Mutating a nanobody against CutA

The target was the divalent-cation tolerance protein CutA, from unclassified Methanomassiliicoccales.

Target sequence: MYCSVLVTAPDLRTARDIGRTMVERGLAACVNIWEVSSIYRWKGEVHEGPEAAMLFKVPREGFDALRSAILEVHPYEVPCIVGYAITAGHPPYLDWISESAPPSGGEAQKPRRTGNDLIGR

Starting nanobody, numbered sequentially along the chain: QVQLVESGGGLVQAGGSLRLSCAVSGRLSKKSATGWFRQAPGKEREFVATIFWIGGSTLYADSVKGRFTISRDTAKNMVFLQMNSLKIEDTALYYCAVAGAIYGPGVYIEGMYDYWGQGTQVTVSS

Predicted structure:
């Protein structure tokens, strides 16, 4: 079982720093990062502002470890960290997630070559 | 109770530099942020820059990116705004502000900041 984990951050630089740390620690296989506009309610008023989104790919069993590690370094007190179950996926890609982010805290392995050795862009 | 005292404002020629200081006293959560806002005459107060306690991440308004640098000295509980390449448009009353915690997005919103200094004037002349 695998999931994608959506996390938002104040800007791209913060998202890149957090994302890099999680991948380097083997807590996620990869992260996709892009700019978003966030619309939200705060004390009865609606606000809008730029943020960055991060979409991590992990084995389902690795969600709690990833969440805890993000909380240690995330600048928000209550950040958006939500998981989405991956109900279907390309089997070699799913296998690569398990190898790259083993949920028991084992050493992350280098991705297998499948024609694109730059996974995680 | 958190108290903020700004200093370092003054008169400077365009192209010059100033360094603003903010002394922060009181207890802050590790998820706090300290930032700078400014208000030019006849304008709304606007976000300038902020620094997060945890991780030391920094954010800047587009209008000051590359010219201003926010930093802090955690041992002295001080936050600084180094302002280089100053423009006449940077003339404003600069406020130091602290958000005791940042809940979700909104570090740009002055309502997220719980504590404010009295401000220090920066005037950029031609």
């Amino acid at each position: 079982m695998y999931c994608s984990v959506l996390v938002t951050a104040p800007d791209l630089r913060t998202a890149r720093d957090i994302g890099r740390t999680m991948v380097e620690r083997g807590l996620a296989a990869c992260v996709n990062i892009w700019e978003v506009s966030s619309i939200y309610r705060w004390k009865g008023e609606v606000h809008e502002g730029p943020e960055a989104a991060m979409l991590f790919k992990v084995p389902r069993e690795g969600f709690d470890a990833l969440r805890s590690a993000i909380l240690e370094v995330h600048p928000y007190e209550v950040p958006c960290i939500v998981g989405y179950a991956i109900t279907a996926g390309h089997p070699p890609y799913l296998d690569w997630i398990s190898e790259s982010a083993p949920p028991s805290g084992g050493e992350a392995q280098k991705p297998r070559r499948t024609g694109n050795d730059l996974i995680g862009r | 109770q958190v108290q903020l005292v700004e200093s370092g404002g003054g008169l400077v020629q365009a192209g010059g530099s100033l360094r603003l200081s903010c002394a922060v006293s009181g207890r802050l959560s590790k998820k706090s942020a300290t930032g700078w806002f400014r208000q030019a005459p006849g304008k709304e107060r606007e976000f300038v820059a902020t620094i997060f306690w945890i991780g030391g991440s920094t954010l800047y308004a587009d209008s000051v990116k590359g010219r201003f640098t926010i930093s802090r000295d955690t041992a002295k509980n001080m936050v600084f705004l180094q302002m280089n390449s100053l423009k006449i448009e940077d003339t404003a009353l600069y406020y130091c502000a602290v958000a005791g915690a940042i809940y979700g997005p909104g570090v740009y919103i002055e309502g997220m900041y719980d504590y404010w200094g009295q401000g220090t004037q920066v005037t950029v002349s031609s």

All structures and binding outcomes here were predicted by a model, not measured in an experiment.

1. Per the model, I102→W with P105→G probably lowered affinity relative to the starting design. Both sit in the binder's CDR3 loop, where I102 had rested against target Y76 and shared a backbone hydrogen bond with target E77, while P105 lay against target Y40 and E51. The mutant could not be placed reliably, so its contacts are unknown. Tryptophan may have been too bulky, or trading rigid proline for glycine may have loosened the loop.

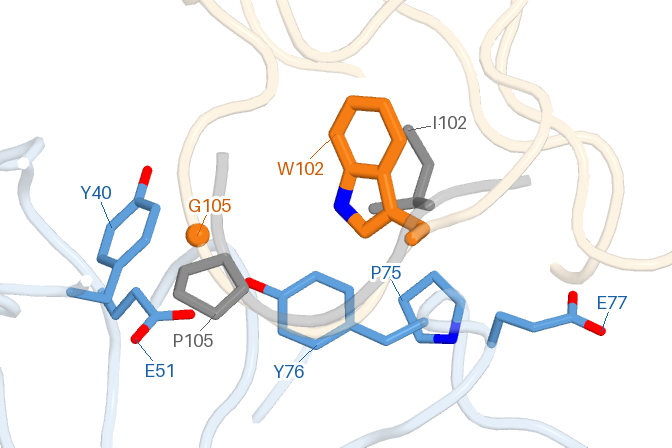
I102→W and P105→G beside target Y40, E51, P75, Y76 and E77, with old side chains in gray, new ones in orange and target residues in blue. Each close-up shows one of several predicted models, with close polar atoms joined by dashes; the text goes by what most predictions agree on, which may be fewer bonds.

2. Against the starting design, A101→P with I102→T was predicted to make a poorer binder. A101 had touched target E77, right beside the backbone bond made by I102, and again the model found no dependable binding position. Proline restricts the backbone and threonine offers less nonpolar surface than isoleucine, so either could have unsettled this stretch. Both were dropped.

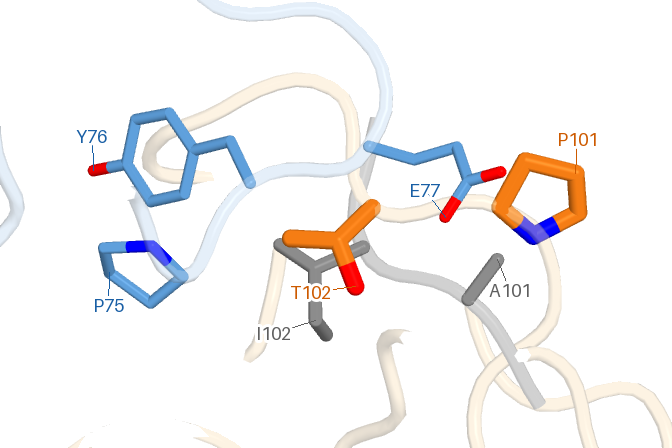
A101→P and I102→T near target P75, Y76 and E77.

3. For T58→E in CDR2 with G106→W in CDR3, the predicted call was no real difference. Position 58 stayed at the fringe of the interface, near target D11. G106 had only grazed target Y40, whereas tryptophan packed against both Y40 and W42. Elsewhere, binder F52 and P105 gained target Y76, but binder L59 lost target P10 and D11, and binder Y103 lost target E77. The gains and losses may have cancelled, and the starting design stayed.

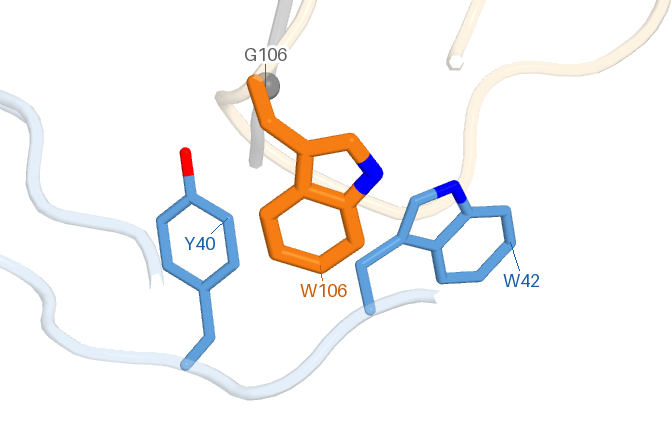
G106→W with target Y40 and W42.

4. Under F52→M and S57→T, both in CDR2, predicted binding was better. Methionine kept the phenylalanine's contacts with target P10 and P75. S57 had only brushed target R13 and T14, but T57 formed a hydrogen bond to T14, perhaps because its extra methyl group helped orient the hydroxyl. Binder I54 also reached target P75, binder P105 met target Y76, and binder Y103 added a backbone bond to target V78. Neither mutation was tested alone, and together they became the best design so far.

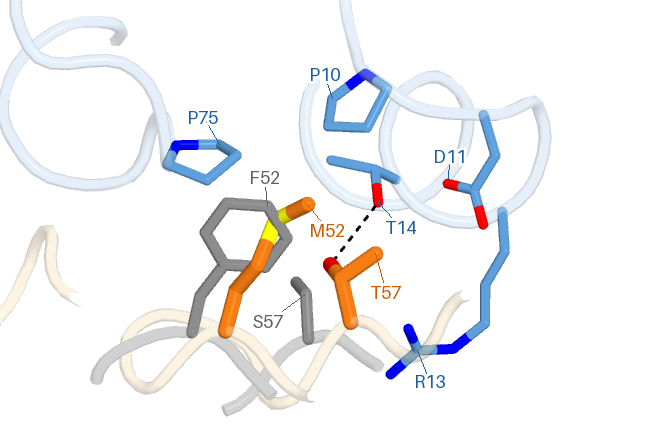
F52→M and S57→T among target P10, D11, R13, T14 and P75.

5. The variant with L59→F and G106→S behaved in the model much like the best design so far. In CDR2, L59 had leaned on target D11, while phenylalanine only skimmed target P10. Serine kept the backbone hydrogen bond that G106 now made to target Y40, added a side-chain bond to it, and touched target H47. Binder T57 gained contacts too, but losses, including binder I109 against target Y40, may have offset all this. Neither mutation was kept.

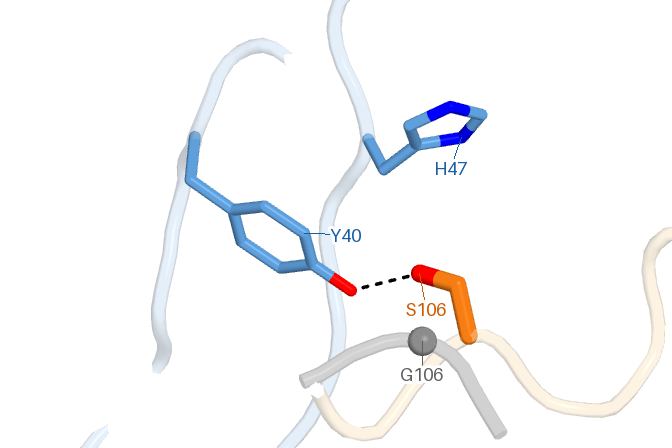
G106→S with target Y40 and H47.

6. The CDR1 substitutions S29→P and K30→R were roughly neutral for predicted affinity. Position 29 had no lasting contact with the target as either residue. K30 had hardly reached target E72, and arginine hydrogen-bonded to that residue's backbone. Such a bond may be worth little when it competes with water, and the backbone bond from binder Y103 to target V78 was also lost. The pair was left behind.

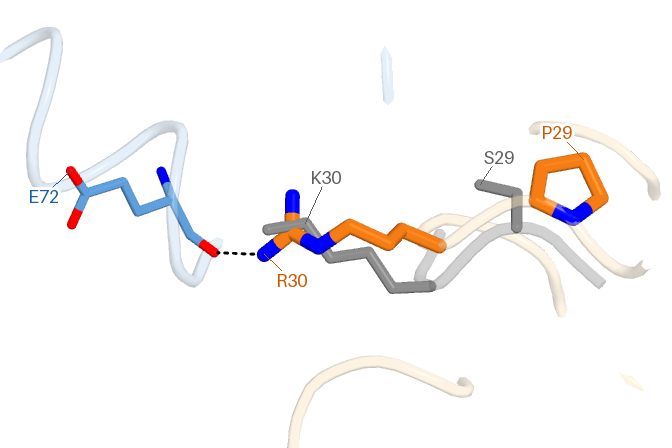
S29→P and K30→R with target E72.

7. Per the model, K30→Y with I54→E probably lowered affinity sharply. K30 had been marginal, but I54 in CDR2 had sat against target V73 and P75. The mutant had no trustworthy bound structure and was discarded. Placing a charged carboxylate against those nonpolar side chains is a plausible cause, although the tyrosine cannot be cleared.

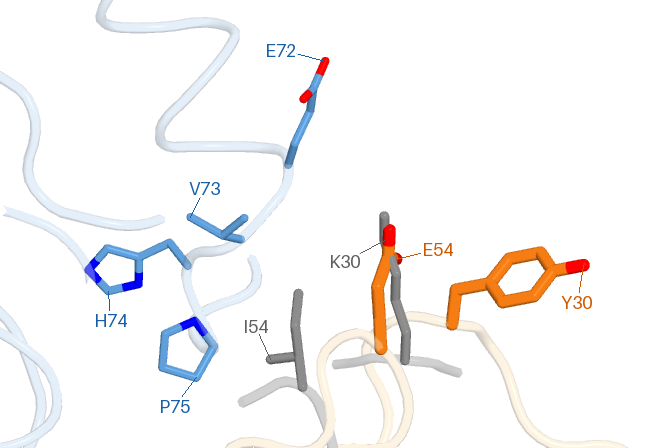
K30→Y and I54→E near target E72, V73, H74 and P75.

8. Against the best design so far, G106→A with G111→D was predicted to make a better binder. Alanine exchanged the backbone bond to target Y40 for packing against target W42. G111, also in CDR3, had only grazed target W42 and K43, while D111 lay against K43 and made a backbone hydrogen bond to it. A negative charge should suit a lysine neighbor, and replacing glycines may have steadied the loop. Both mutations were carried forward, despite some lost contacts, including binder I109 with target Y40.

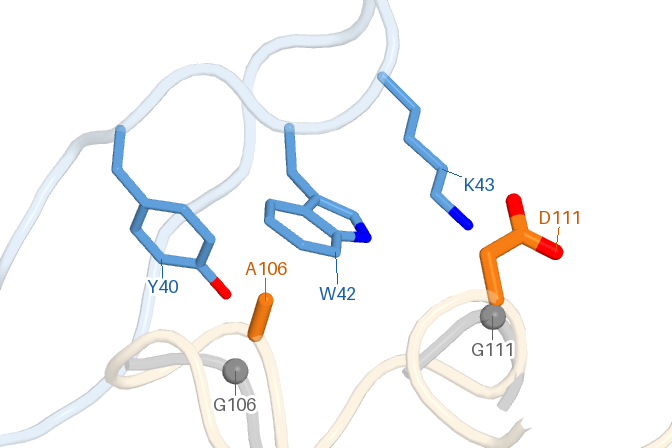
G106→A and G111→D with target Y40, W42 and K43.

9. For M52→I with A106→G, the predicted call was far worse. Methionine had spanned target P10 and P75, but the shorter, branched isoleucine reached only P75, and binder T57 lost P10 as well. Going back to glycine at 106 removed the packing against target W42. Thinner contact in both loops probably explains the drop, though the share of each is unknown. M52 and A106 stayed.

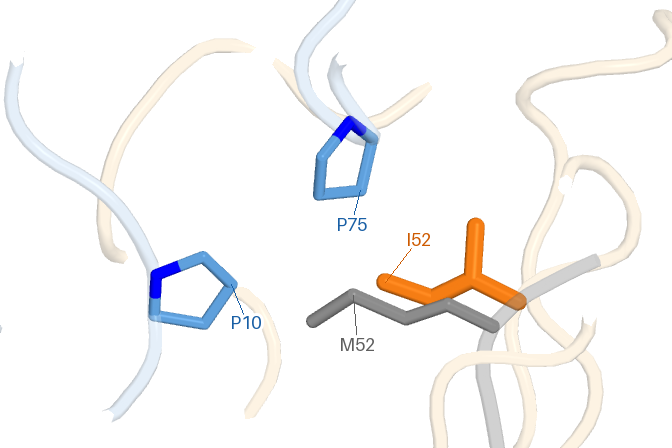
M52→I with target P10 and P75.

10. Under I54→Y and A101→L, modelled binding was much worse. Tyrosine still met target V73, as isoleucine had, but leucine scarcely touched target E77, where alanine had packed. Binder K31 also lost its hydrogen bond to the backbone of target Y76, and binder T57 lost target P10. The larger side chains may have nudged the loops out of position, and neither was kept.

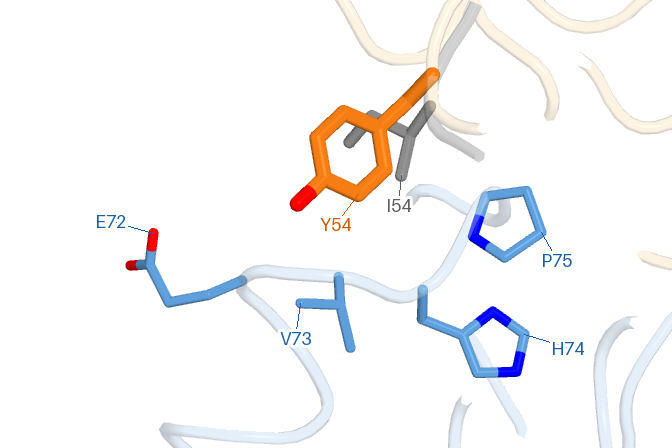
I54→Y beside target E72, V73, H74 and P75.

11. The variant with G56→Y and Y108→V was computed to bind about as well as the best design so far. Position 56 in CDR2 made no consistent target contact before or after. In CDR3, Y108 had rested on target P50, while valine only brushed target Y40. That suggests the P50 contact contributed little, but the step offered no gain and was not adopted.

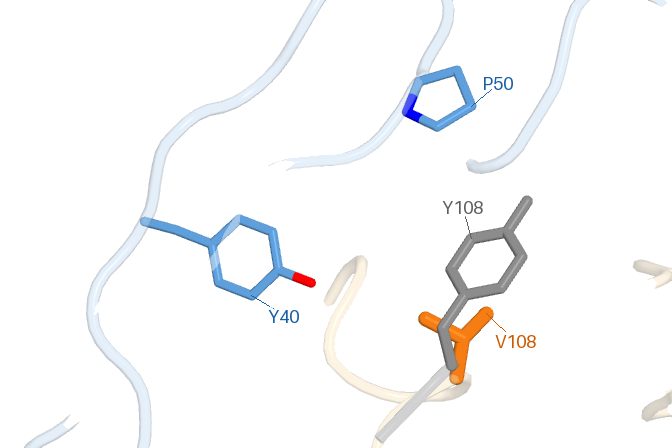
Y108→V with target Y40 and P50.

12. The G56→D and M112→Q substitutions greatly reduced predicted affinity. The contacts do not explain this: position 56 still had no steady partner, and glutamine at 112 in CDR3 lay against target W42 just as methionine had. A polar amide may be a poorer match for the tryptophan ring, or CDR2 may have needed glycine's flexibility, though tyrosine had seemed tolerable there. Both were dropped.

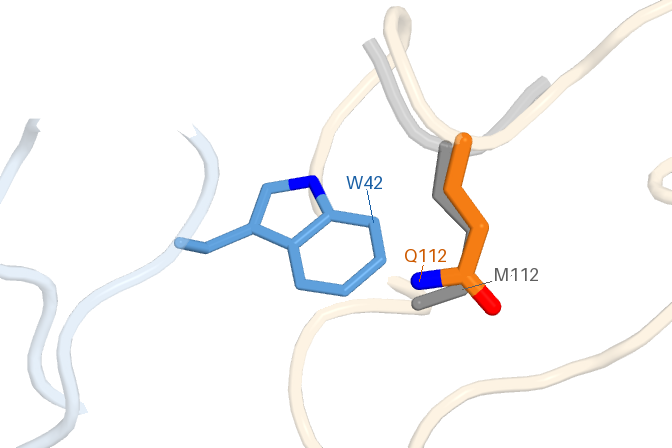
M112→Q with target W42.

13. Per the model, T58→E with I109→L probably boosted affinity. In CDR3, I109 had touched target W42 and H47, and leucine kept both while adding target Y40. Moving the branch point one carbon outward may have fitted this aromatic cluster better. E58 only grazed target D11 and had brought no evident gain in step 3, so leucine is the likelier contributor, though it was never tested alone. Both joined the best design so far.

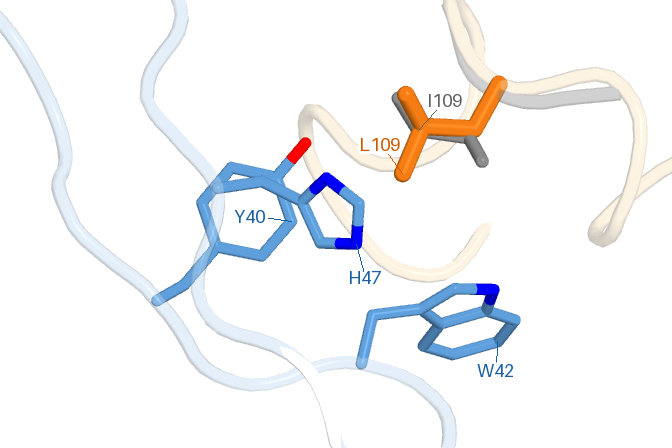
I109→L among target Y40, W42 and H47.

14. Against the best design so far, T57→Q with M112→F was predicted to make a far poorer binder. T57 had packed against target P10 and hydrogen-bonded to target T14, whereas the longer glutamine simply rested on T14. Phenylalanine kept methionine's contact with target W42. Binder L59 lost target P10, binder Y108 lost target P50, and binder P105 lost its backbone bond to target Y40. Extra bulk at either site may have shifted the fit, and the pair was rejected.

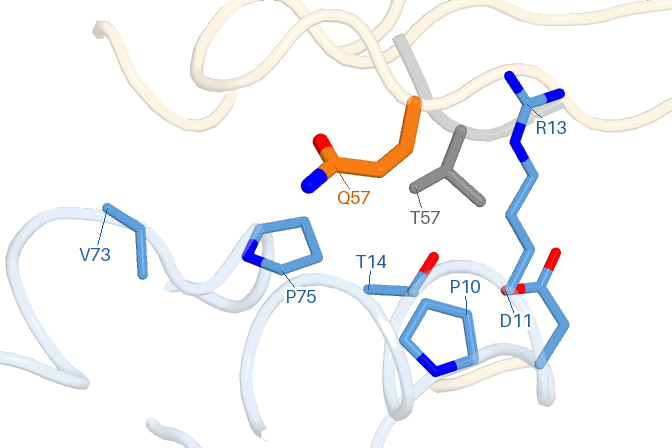
T57→Q near target P10, D11, R13, T14, V73 and P75.

15. For I102→Y with G104→I, both in CDR3, the predicted call was much worse. I102 had lain against target P75 and Y76 while bonding to the backbone of E77, and G104 had lightly touched target E51 and Y76. The model could not settle on a bound arrangement. Crowding is a reasonable guess, as is a backbone shape at 104 that only glycine adopts easily. Neither mutation was kept.

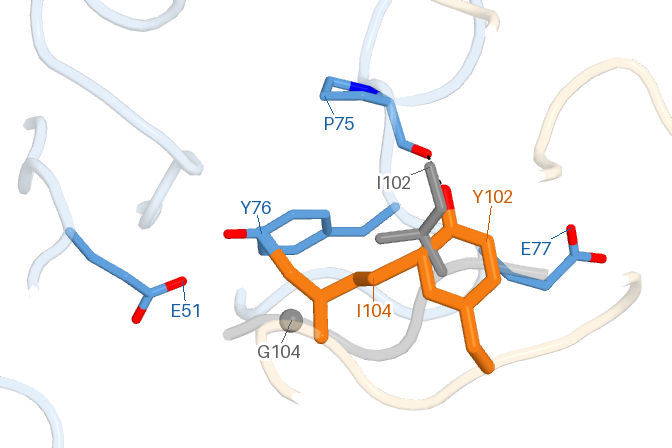
I102→Y and G104→I with target E51, P75, Y76 and E77.

16. Under K31→M and A106→W, predicted binding was far worse. K31 in CDR1 had hydrogen-bonded to the backbones of target L71, H74 and Y76 and touched P75, while A106 had met target W42. No reliable complex emerged, and the mutant was discarded. Methionine lacks the charged amine that donates those bonds, and tryptophan at 106 had been tolerated in step 3. Losing lysine is therefore the likelier cause, although CDR3 had changed since that step.

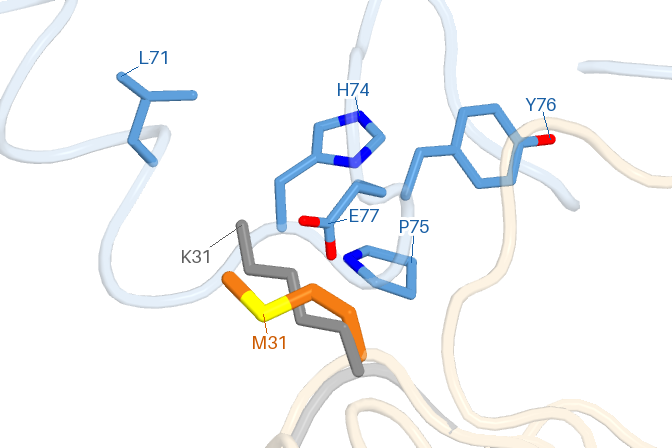
K31→M with target L71, H74, P75, Y76 and E77.

The best design overall came from step 13 and carried F52→M, S57→T, T58→E, G106→A, I109→L and G111→D. It was predicted to bind far better than the starting nanobody, with a confidently modelled interface.

Final sequence: QVQLVESGGGLVQAGGSLRLSCAVSGRLSKKSATGWFRQAPGKEREFVATIMWIGGTELYADSVKGRFTISRDTAKNMVFLQMNSLKIEDTALYYCAVAGAIYGPAVYLEDMYDYWGQGTQVTVSS

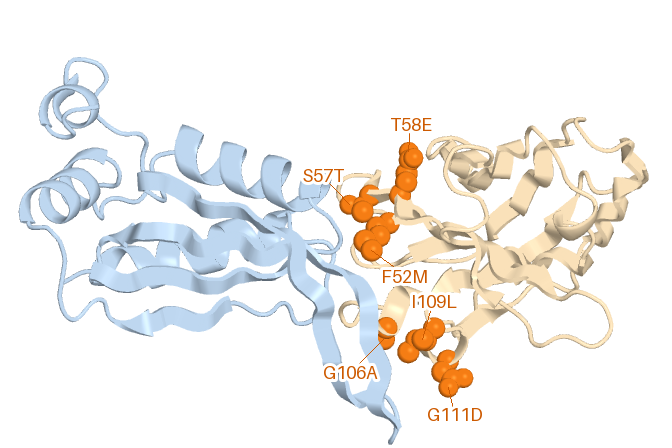
The final complex, with the target in pale blue, the binder in pale orange and the side chains that differ from the start as orange spheres.

Along the target's stretch from L71 to V78, the predictions favor a binder with lysine at 31 to bond to the backbone, nonpolar isoleucine at 54, and a closely fitted run of A101, I102, Y103, G104 and P105. Around target P10 and T14, they favor a flexible methionine at binder position 52 and a short, hydrogen-bonding threonine at 57. The target's aromatic Y40, W42 and H47 appear to suit modest nonpolar side chains, here binder A106, L109 and M112, with binder D111 beside target K43.

Because mutations came in pairs, the warnings about single positions are inferences. The predictions disfavor removing the binder's amine at 31, putting charge or extra bulk at 54, lengthening 57, and replacing methionine at 52 with isoleucine or at 112 with glutamine or phenylalanine. They also favor leaving binder positions 101 to 105 alone, since every step that altered that stretch was predicted to weaken binding.